# Side-chain preferences at an antibody interface with a Bacteroidota antitoxin

The surface covered by the antibody Fv was a largely helical stretch of an antitoxin from Bacteroidota, where leucines and aromatic residues lay among charged and polar side chains, with smaller contributions from loops and a strand. All structures and outcomes described here were computed predictions, and none was tested experimentally.

Target sequence, possibly a single domain of the protein: MQVTTYTSFRQKLKSYLDKVRNNHTPLYVTSANGEDVVVLSKSDYESMEETFYLLKSPANASRLLQGIEAYEKGLGKERRLIEE

Starting design: VH: QVQLVQSGAEVKKPGASVKVSCKASGYSSLFALLNWVRQATGQGLEWMGWMVRFFGVPGYAQKFQGRVTMTRNTSISTAYMELSSLRSEDTAVYYCARLRHARDPGGGIYYDVWGQGTTVTVSS VL: QSVLTQPPSVSAAPGQKVTISCSGSSSNIGSNAVYWYQQLPGTAPKLLIYSNDQRPSGIPDRFSGSKSGTSATLGITGLQTGDEADYYCGTTGSPGSVDQVFGGGTKLTVL

A model of the two together, with the target as the first chain:
Amino acid sequence: MQVTTYTSFRQKLKSYLDKVRNNHTPLYVTSANGEDVVVLSKSDYESMEETFYLLKSPANASRLLQGIEAYEKGLGKERRLIEE
Amino acid sequence: QVQLVQSGAEVKKPGASVKVSCKASGYSSLFALLNWVRQATGQGLEWMGWMVRFFGVPGYAQKFQGRVTMTRNTSISTAYMELSSLRSEDTAVYYCARLRHARDPGGGIYYDVWGQGTTVTVSS
Amino acid sequence: QSVLTQPPSVSAAPGQKVTISCSGSSSNIGSNAVYWYQQLPGTAPKLLIYSNDQRPSGIPDRFSGSKSGTSATLGITGLQTGDEADYYCGTTGSPGSVDQVFGGGTKLTVL
Repeated sequence: MQVTTYTSFRQKLKSYLDKVRNNHTPLYVTSANGEDVVVLSKSDYESMEETFYLLKSPANASRLLQGIEAYEKGLGKERRLIEE
Repeated sequence: QVQLVQSGAEVKKPGASVKVSCKASGYSSLFALLNWVRQATGQGLEWMGWMVRFFGVPGYAQKFQGRVTMTRNTSISTAYMELSSLRSEDTAVYYCARLRHARDPGGGIYYDVWGQGTTVTVSS
Repeated sequence: QSVLTQPPSVSAAPGQKVTISCSGSSSNIGSNAVYWYQQLPGTAPKLLIYSNDQRPSGIPDRFSGSKSGTSATLGITGLQTGDEADYYCGTTGSPGSVDQVFGGGTKLTVL
């Protein structure tokens, strides 16, 4: 469950919160005004904070950028071969 | 009860490639730094790189830059490490492991969960 | 060649104490916390010590760790035959990175 409305979230609050905690999946709660909210389990939020803390240094940021470039090139090549 | 389950043993010839899989259960490693570490017979552990599975972003050890590719498939909770241009010295057990950072005094980095290991043998 | 230096082997009798050293540099051990792993034959490494001297749940207090300068030490008291294994130290390779470096391992024999 990745997206729900404000009304549905309010009506099924416990069910959505249990899914977020148990499935470790971000939940997007949308409204008509476009003021969306993201709900994460505390453990996923802390894991994300931990990873960003570890990767914030210039040395790690440079390696992260190098890894992004290599990954994107690999996916592009694989998709072209499959589509042929 | 996070588990990391790896693919089975591989035998390869020099010059070939190998792709090892690592499937996570419990999903607690989605944002974590998943690492690959290898161990040649009678040798110590050697760090190969990391991957953040949610973003699909790897960081490679310099020794393996150009030969290693790390990818993932989030729909089946699986990460992959591919090593190309294999040589006999690449014969090793390959592990995936979840990297953590302790927030305690003197805190540091460590691996809290390891896969069972995948033996790769490179021989002619 | 491992980045961190450990003795290749150590031995002691059951009930005795042994220490295993791990020597590095200012950029790795001198700047970052050290961890220790036990590896029984045919198994994945098991965490014994993290953050220099912290034991995870389930590790008895006869396992201890310390760090001074660019060196770290694993201490094992009350040796048991089940402690016979390979022991590895590790740490972050440089300040602020996530790259890991390891020792070459120490084989502990309990005679």

HC and LC denote the binder's heavy and light chains, each numbered sequentially rather than by an antibody convention. Each candidate was made from, and compared with, the best design so far, termed the incumbent.

## CDR-H2 and CDR-L3 near target L55 to L64

The first candidate carried HC W50L, replacing a CDR-H2 tryptophan that rested against target L55, R63 and L64. Predicted affinity for this variant went down. The leucine could not be placed reliably, but it probably lacked the breadth to span the surface covered by the indole ring.

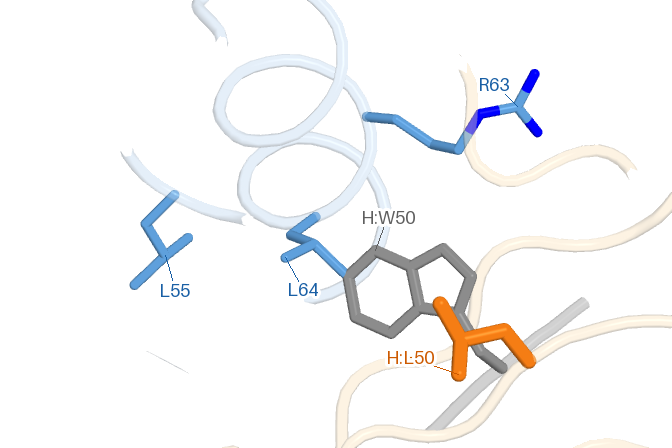
HC W50L beside target L55, R63 and L64, with the old side chain in gray, the new one in orange and target residues in blue. Each close-up shows one of several predicted models, with close polar atoms joined by dashes; a bond that most other predictions lack is treated as absent in the text.

LC G96D and S97T were introduced together in CDR-L3, where the glycine backbone hydrogen-bonded to target S57 and N60 and the serine grazed N60. With this pair, modelled binding came out stronger than for the incumbent, and both mutations were carried forward. LC D96 kept the backbone bond to target S57, while LC T97 lightly touched target S57, A59 and N60. These contacts did not explain the gain, and neither mutation could be credited alone.

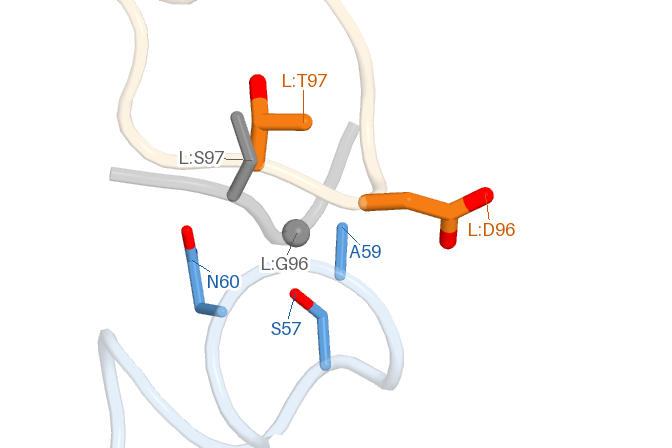
LC G96D and S97T beside target S57, A59 and N60.

## CDR-H3 and CDR-H1 along target S47 to L54

HC H101M replaced a CDR-H3 histidine that lay against target E50, Y53 and L54 and formed a backbone hydrogen bond to E50. The computed verdict was greatly reduced binding. No dependable pose emerged, so a poor fit of the long, flexible methionine remained only a conjecture.

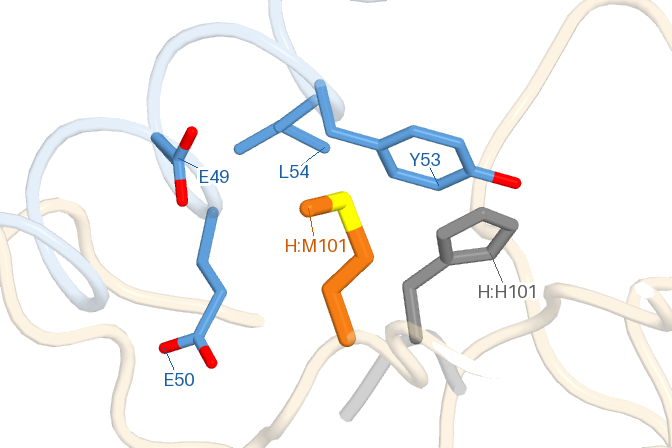
HC H101M beside target E49, E50, Y53 and L54.

HC H101P exchanged the same histidine for proline. The model estimated that this diminished binding. Proline still met target E50 and L54 but lost the Y53 contact and the backbone bond, while HC F55 gained contacts with target L64 and G67. The local losses may have mattered in this particular incumbent, although one comparison could not establish a general requirement.

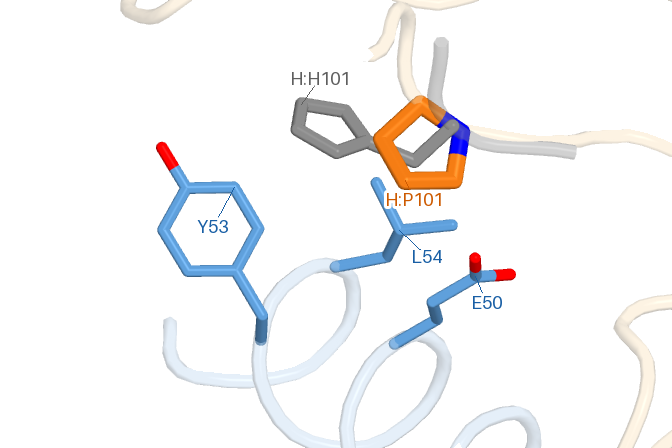
HC H101P beside target E50, Y53 and L54.

In CDR-H1, HC A32H enlarged an alanine that only brushed target S47 and T51. Predicted affinity went up, and this candidate became the incumbent. The histidine settled against target S47, and new hydrogen bonds linked HC Y27 to target S43 and HC S29 to target D44 and S47, although HC S28 lost contact with target H24. The larger polar side chain plausibly helped to seat the loop along this polar stretch of helix.

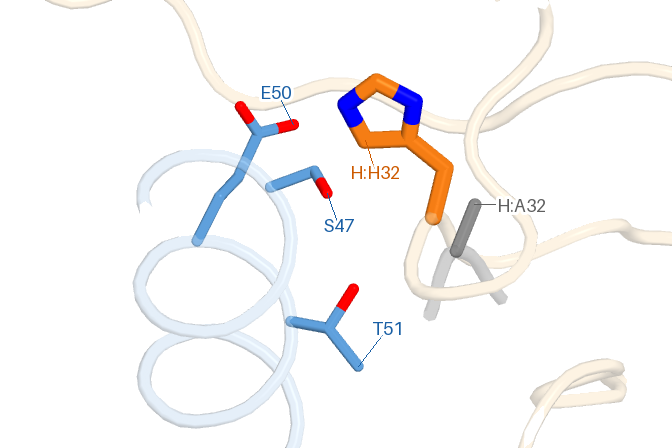
HC A32H beside target S47, E50 and T51.

## CDR-H2 and CDR-H1 at target R63 and the nonpolar surface

HC P58W and G59Q together added bulk at two CDR-H2 positions that, in the incumbent, made only marginal contact with target R63. With these mutations, predicted binding came out weaker. HC Q59 lay against target R63, but HC W58 still scarcely reached it. HC S28 gained a hydrogen bond to target D44 and HC F55 a contact with target L64, whereas HC Y27 lost its contact with target H24 and its bond to S43, and HC S29 lost its bond to target D44. The disturbance of CDR-H1 may have outweighed the gains, though the two mutations were not separated.

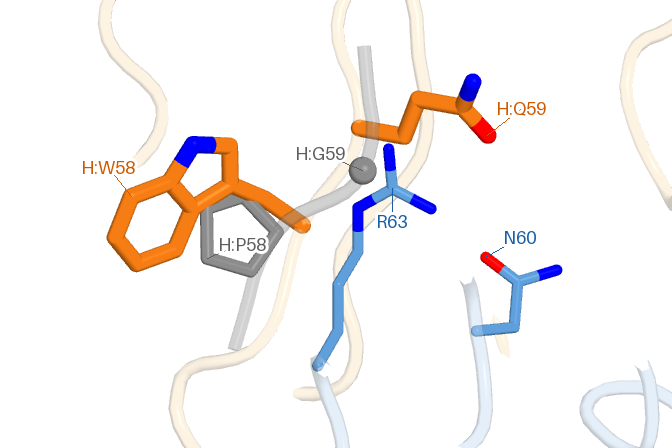
HC P58W and G59Q beside target N60 and R63.

HC L33A shortened a CDR-H1 leucine nestled against target T51, L54 and L55. The predicted verdict was sharply reduced binding. The variant's pose was uncertain, but a methyl group would be expected to leave much of this hydrophobic patch uncovered.

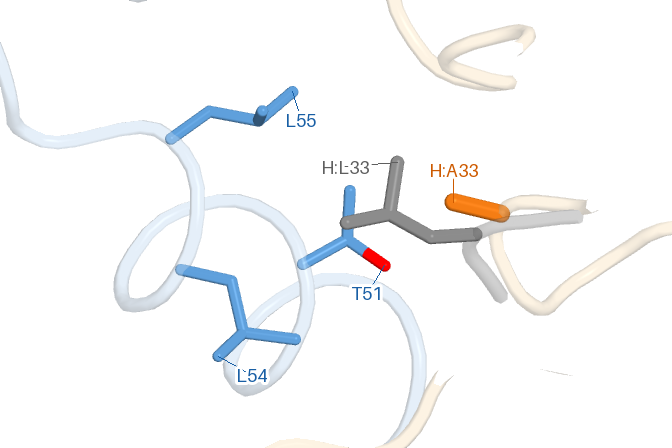
HC L33A, laid onto the earlier design's pose, beside target T51, L54 and L55.

HC F54N put a small amide in place of a CDR-H2 phenylalanine that contacted target P26 and Y71. The model estimated that this greatly diminished binding, and it gave no trustworthy placement for the asparagine. An aromatic ring pairs well with proline and tyrosine rings, and the loss of that nonpolar contact was the likely cause.

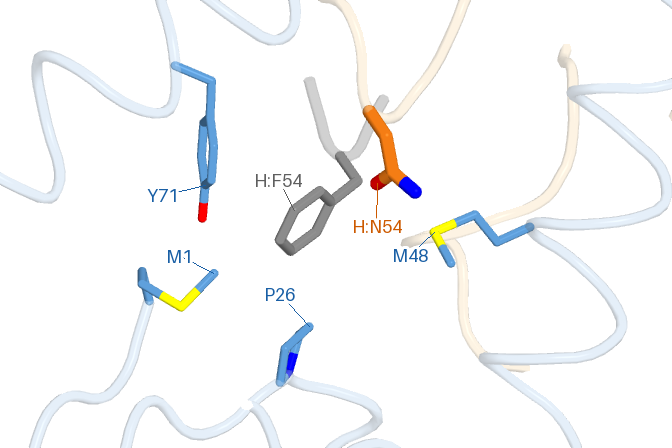
HC F54N, laid onto the earlier design's pose, beside target M1, P26, M48 and Y71.

HC P58A changed only the proline that skimmed target R63. Predicted affinity rose, and the mutation joined the incumbent. The alanine backbone hydrogen-bonded to target R63, and HC W50 gained a bond to target N60, while HC S29 lost its bond to target S47. Removing the proline ring may have let the backbone adjust. Tryptophan had made no such bond in the earlier double mutant, so a small side chain may also have mattered.

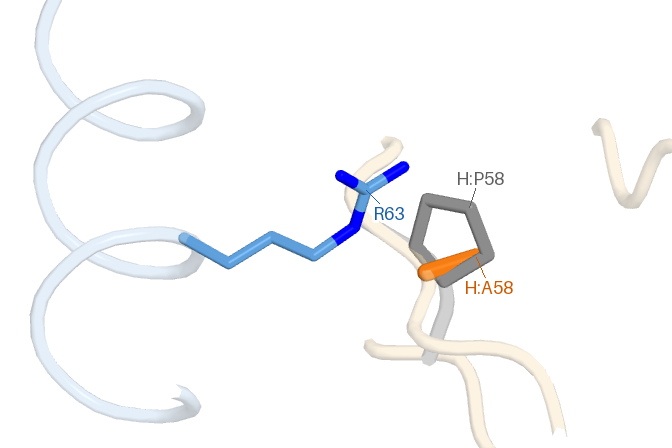
HC P58A beside target R63.

## The heavy chain around target E50, T51 and L54

HC H101P was then tried in the updated incumbent, whose histidine still touched target E50, Y53 and L54 and bonded to E50 through its backbone. With proline, modelled binding came out about equal, and the incumbent was retained. The backbone bond and the target Y53 contact again disappeared, as did the contact of HC I109 with target L54. The cost of proline thus appeared to depend on the rest of the binder, for reasons the contacts did not reveal.

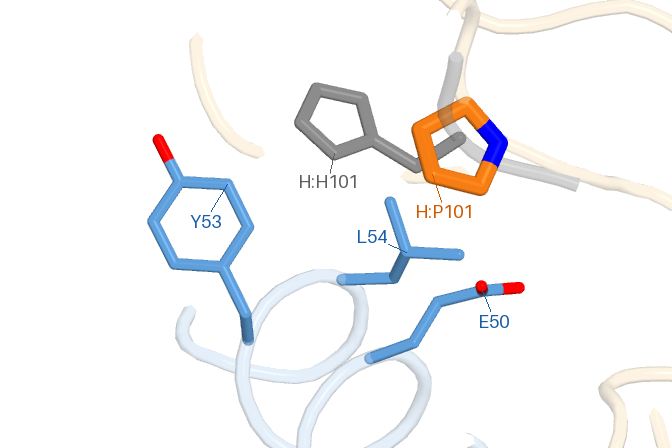
HC H101P beside target E50, Y53 and L54.

HC R100Y replaced the CDR-H3 arginine that lay along target E50 and formed a salt bridge with it. The computed verdict was severely reduced binding. Tyrosine made no persistent target contact, HC V52 lost its contact with target T51, and HC A58 lost its bond to target R63. A neutral ring could not reproduce the charge pairing, and its bulk may have unsettled CDR-H2.

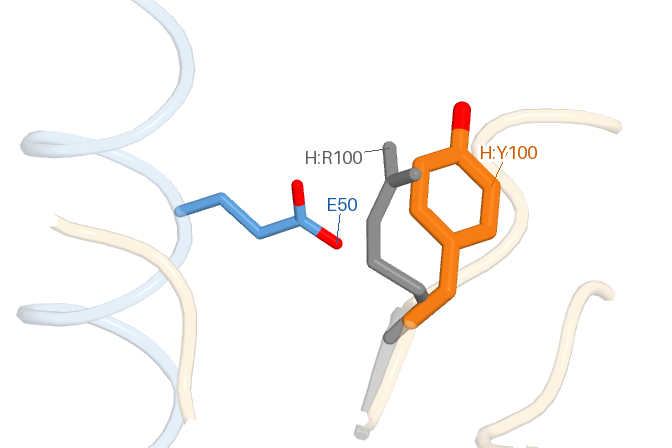
HC R100Y beside target E50.

HC L99N altered the adjacent leucine, which only grazed target E50 and L54. The model estimated that the mutation diminished binding. Asparagine kept both slight contacts, but LC D96 lost the packing and salt bridge that it had by then established with target K56. The leucine may therefore have acted indirectly, supporting the arrangement of the loops.

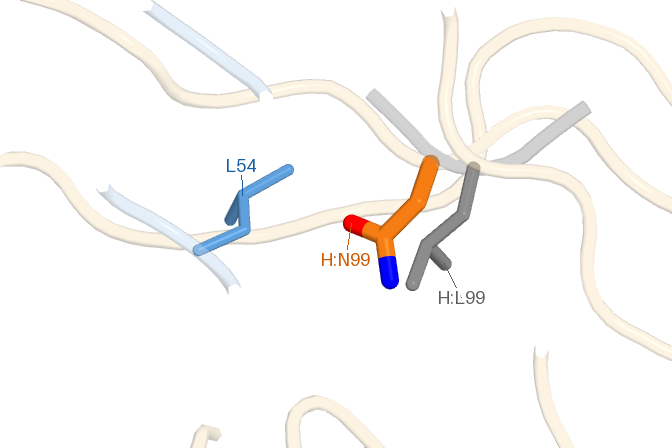
HC L99N beside target L54.

HC V52L lengthened a CDR-H2 valine that sat against target T51. Predicted affinity stayed about the same, and valine was kept. Leucine made the same contact, suggesting that the site had room for an extra carbon but offered little reward for it.

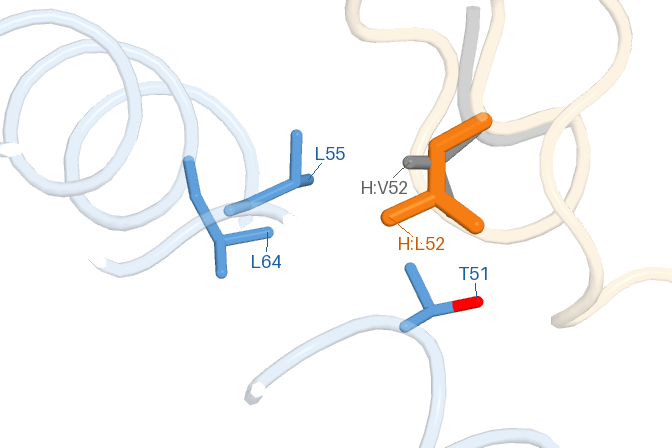
HC V52L beside target T51, L55 and L64.

## Heavy-chain loops near target D44 and E50

HC Y27N removed a CDR-H1 tyrosine that leaned on target H24 and S43 and hydrogen-bonded to S43 and D44. With asparagine, predicted binding came out far weaker than for the incumbent. The new residue made only a hydrogen bond to target H24. Farther away, HC W50 lost its packing and bond with target N60, and HC A58 its bond to target R63. Asparagine was presumably too short to bridge the target's loop and helix as tyrosine had.

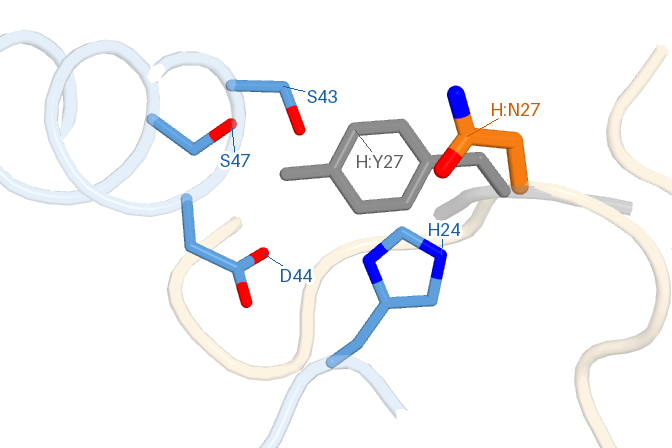
HC Y27N beside target H24, S43, D44 and S47.

HC R100Q substituted a neutral amide for the arginine paired with target E50. The modelled verdict was reduced binding. Glutamine reached the glutamate only marginally and could form no salt bridge. Together with the tyrosine result, this suggested that polarity was no substitute for arginine's charge and reach.

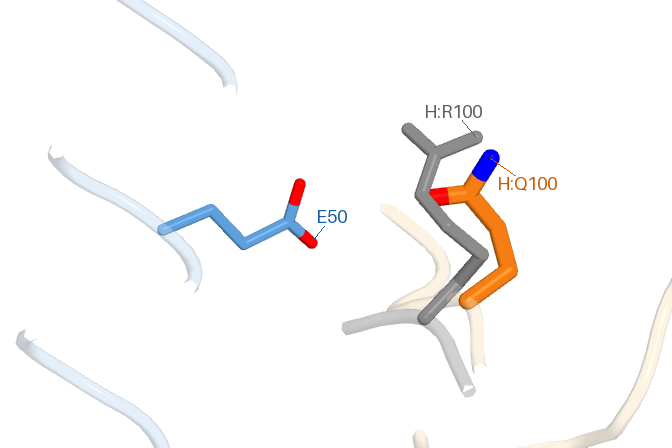
HC R100Q beside target E50.

HC H101N returned to the histidine contacting target E50, Y53 and L54. The model estimated that binding was essentially unchanged, so the incumbent stood. Asparagine preserved the backbone bond to target E50 and the contacts with E50 and L54, but not with Y53. In this background, as the proline result had also implied, neither the imidazole ring nor the Y53 contact seemed necessary.

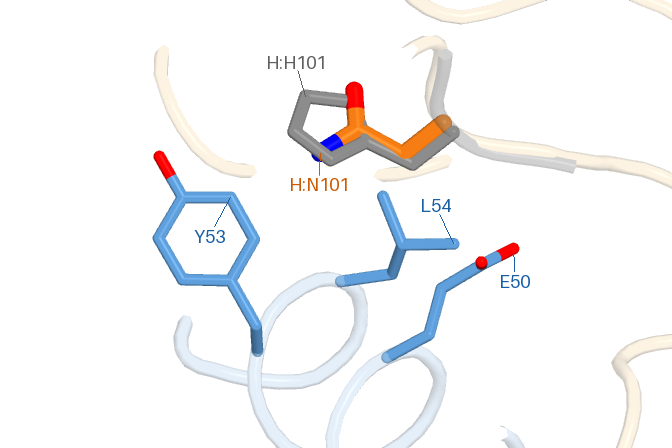
HC H101N beside target E50, Y53 and L54.

HC S29D placed a carboxylate where a CDR-H1 serine hydrogen-bonded to target D44. Predicted affinity remained about level, and the mutation was not adopted. The aspartate bonded to target S47 but sat near the like charge of D44. HC F31 lost contact with target L40, and the bonds from HC H32 to target S47 and HC A58 to target R63 disappeared. The new bond may have compensated in part, but the contacts did not fully explain this tolerance.

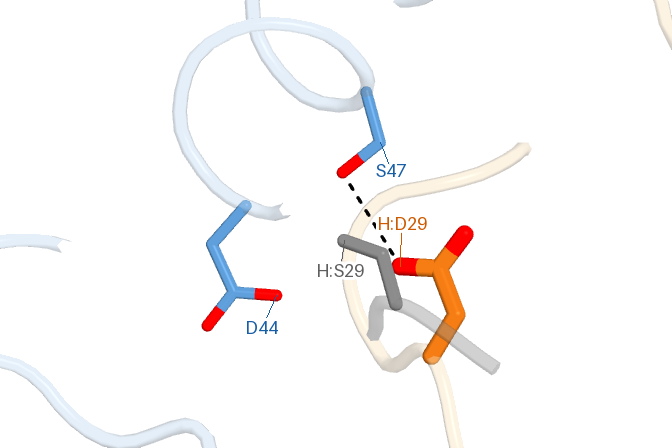
HC S29D beside target D44 and S47.

HC A58V and R100S jointly changed the alanine whose backbone bonded to target R63 and the arginine paired with target E50. With both mutations, computed binding came out far weaker than for the incumbent. Valine merely brushed target R63, and serine had no stable target contact. HC Y27 and S29 lost their hydrogen bonds to the target, although HC F55 gained contacts with target M48 and L64, and HC H101 with target S47. Loss of the salt bridge was a cause consistent with the other HC R100 variants, but the valine's share could not be determined.

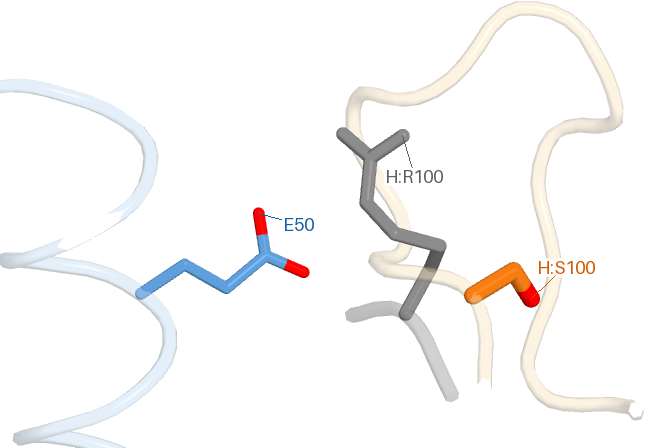
HC R100S beside target E50.

## The interface as a whole

The best design was the incumbent established by HC P58A, which also carried HC A32H, LC G96D and LC S97T. Its predicted binding was far stronger than that of the starting design, and its interface was modelled with moderate confidence.

Final design: VH: QVQLVQSGAEVKKPGASVKVSCKASGYSSLFHLLNWVRQATGQGLEWMGWMVRFFGVAGYAQKFQGRVTMTRNTSISTAYMELSSLRSEDTAVYYCARLRHARDPGGGIYYDVWGQGTTVTVSS VL: QSVLTQPPSVSAAPGQKVTISCSGSSSNIGSNAVYWYQQLPGTAPKLLIYSNDQRPSGIPDRFSGSKSGTSATLGITGLQTGDEADYYCGTTGSPDTVDQVFGGGTKLTVL

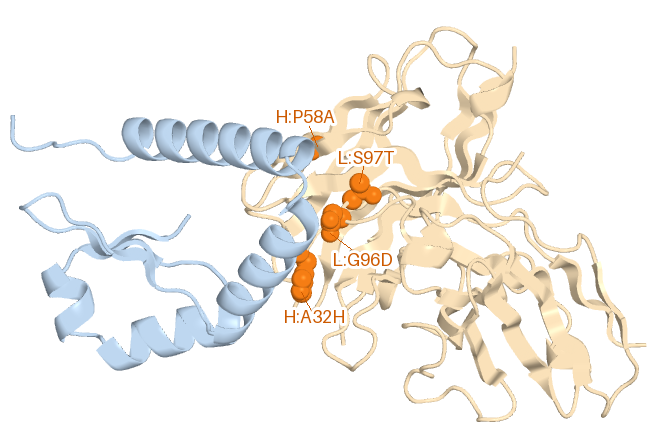
The whole final complex, with the target in pale blue, the binder in pale orange and side chains that differ from the start as orange spheres.

The predictions favored a binder that covered the target's nonpolar surface with large side chains: leucine at HC 33 against target L54 and L55, tryptophan at HC 50 against target L55, and phenylalanine at HC 54 against target P26 and Y71. On the polar surface they favored arginine at HC 100 opposite target E50, tyrosine at HC 27 reaching target S43 and D44, and histidine at HC 32 against target S47. Alanine suited HC 58, whose backbone met target R63, and leucine was preferred to asparagine at HC 99. LC D96 and T97 were favored as a pair, with the aspartate ultimately bridging to target K56.

There was more latitude at HC 52, which accepted leucine, HC 29, which accepted aspartate, and HC 101, which accepted asparagine and, in the later background, proline. The predictions weighed against methionine at HC 101, the bulky tryptophan and glutamine pair at HC 58 and 59, smaller residues at HC 27, 33, 50 or 54, and every tested removal of the positive charge facing target E50.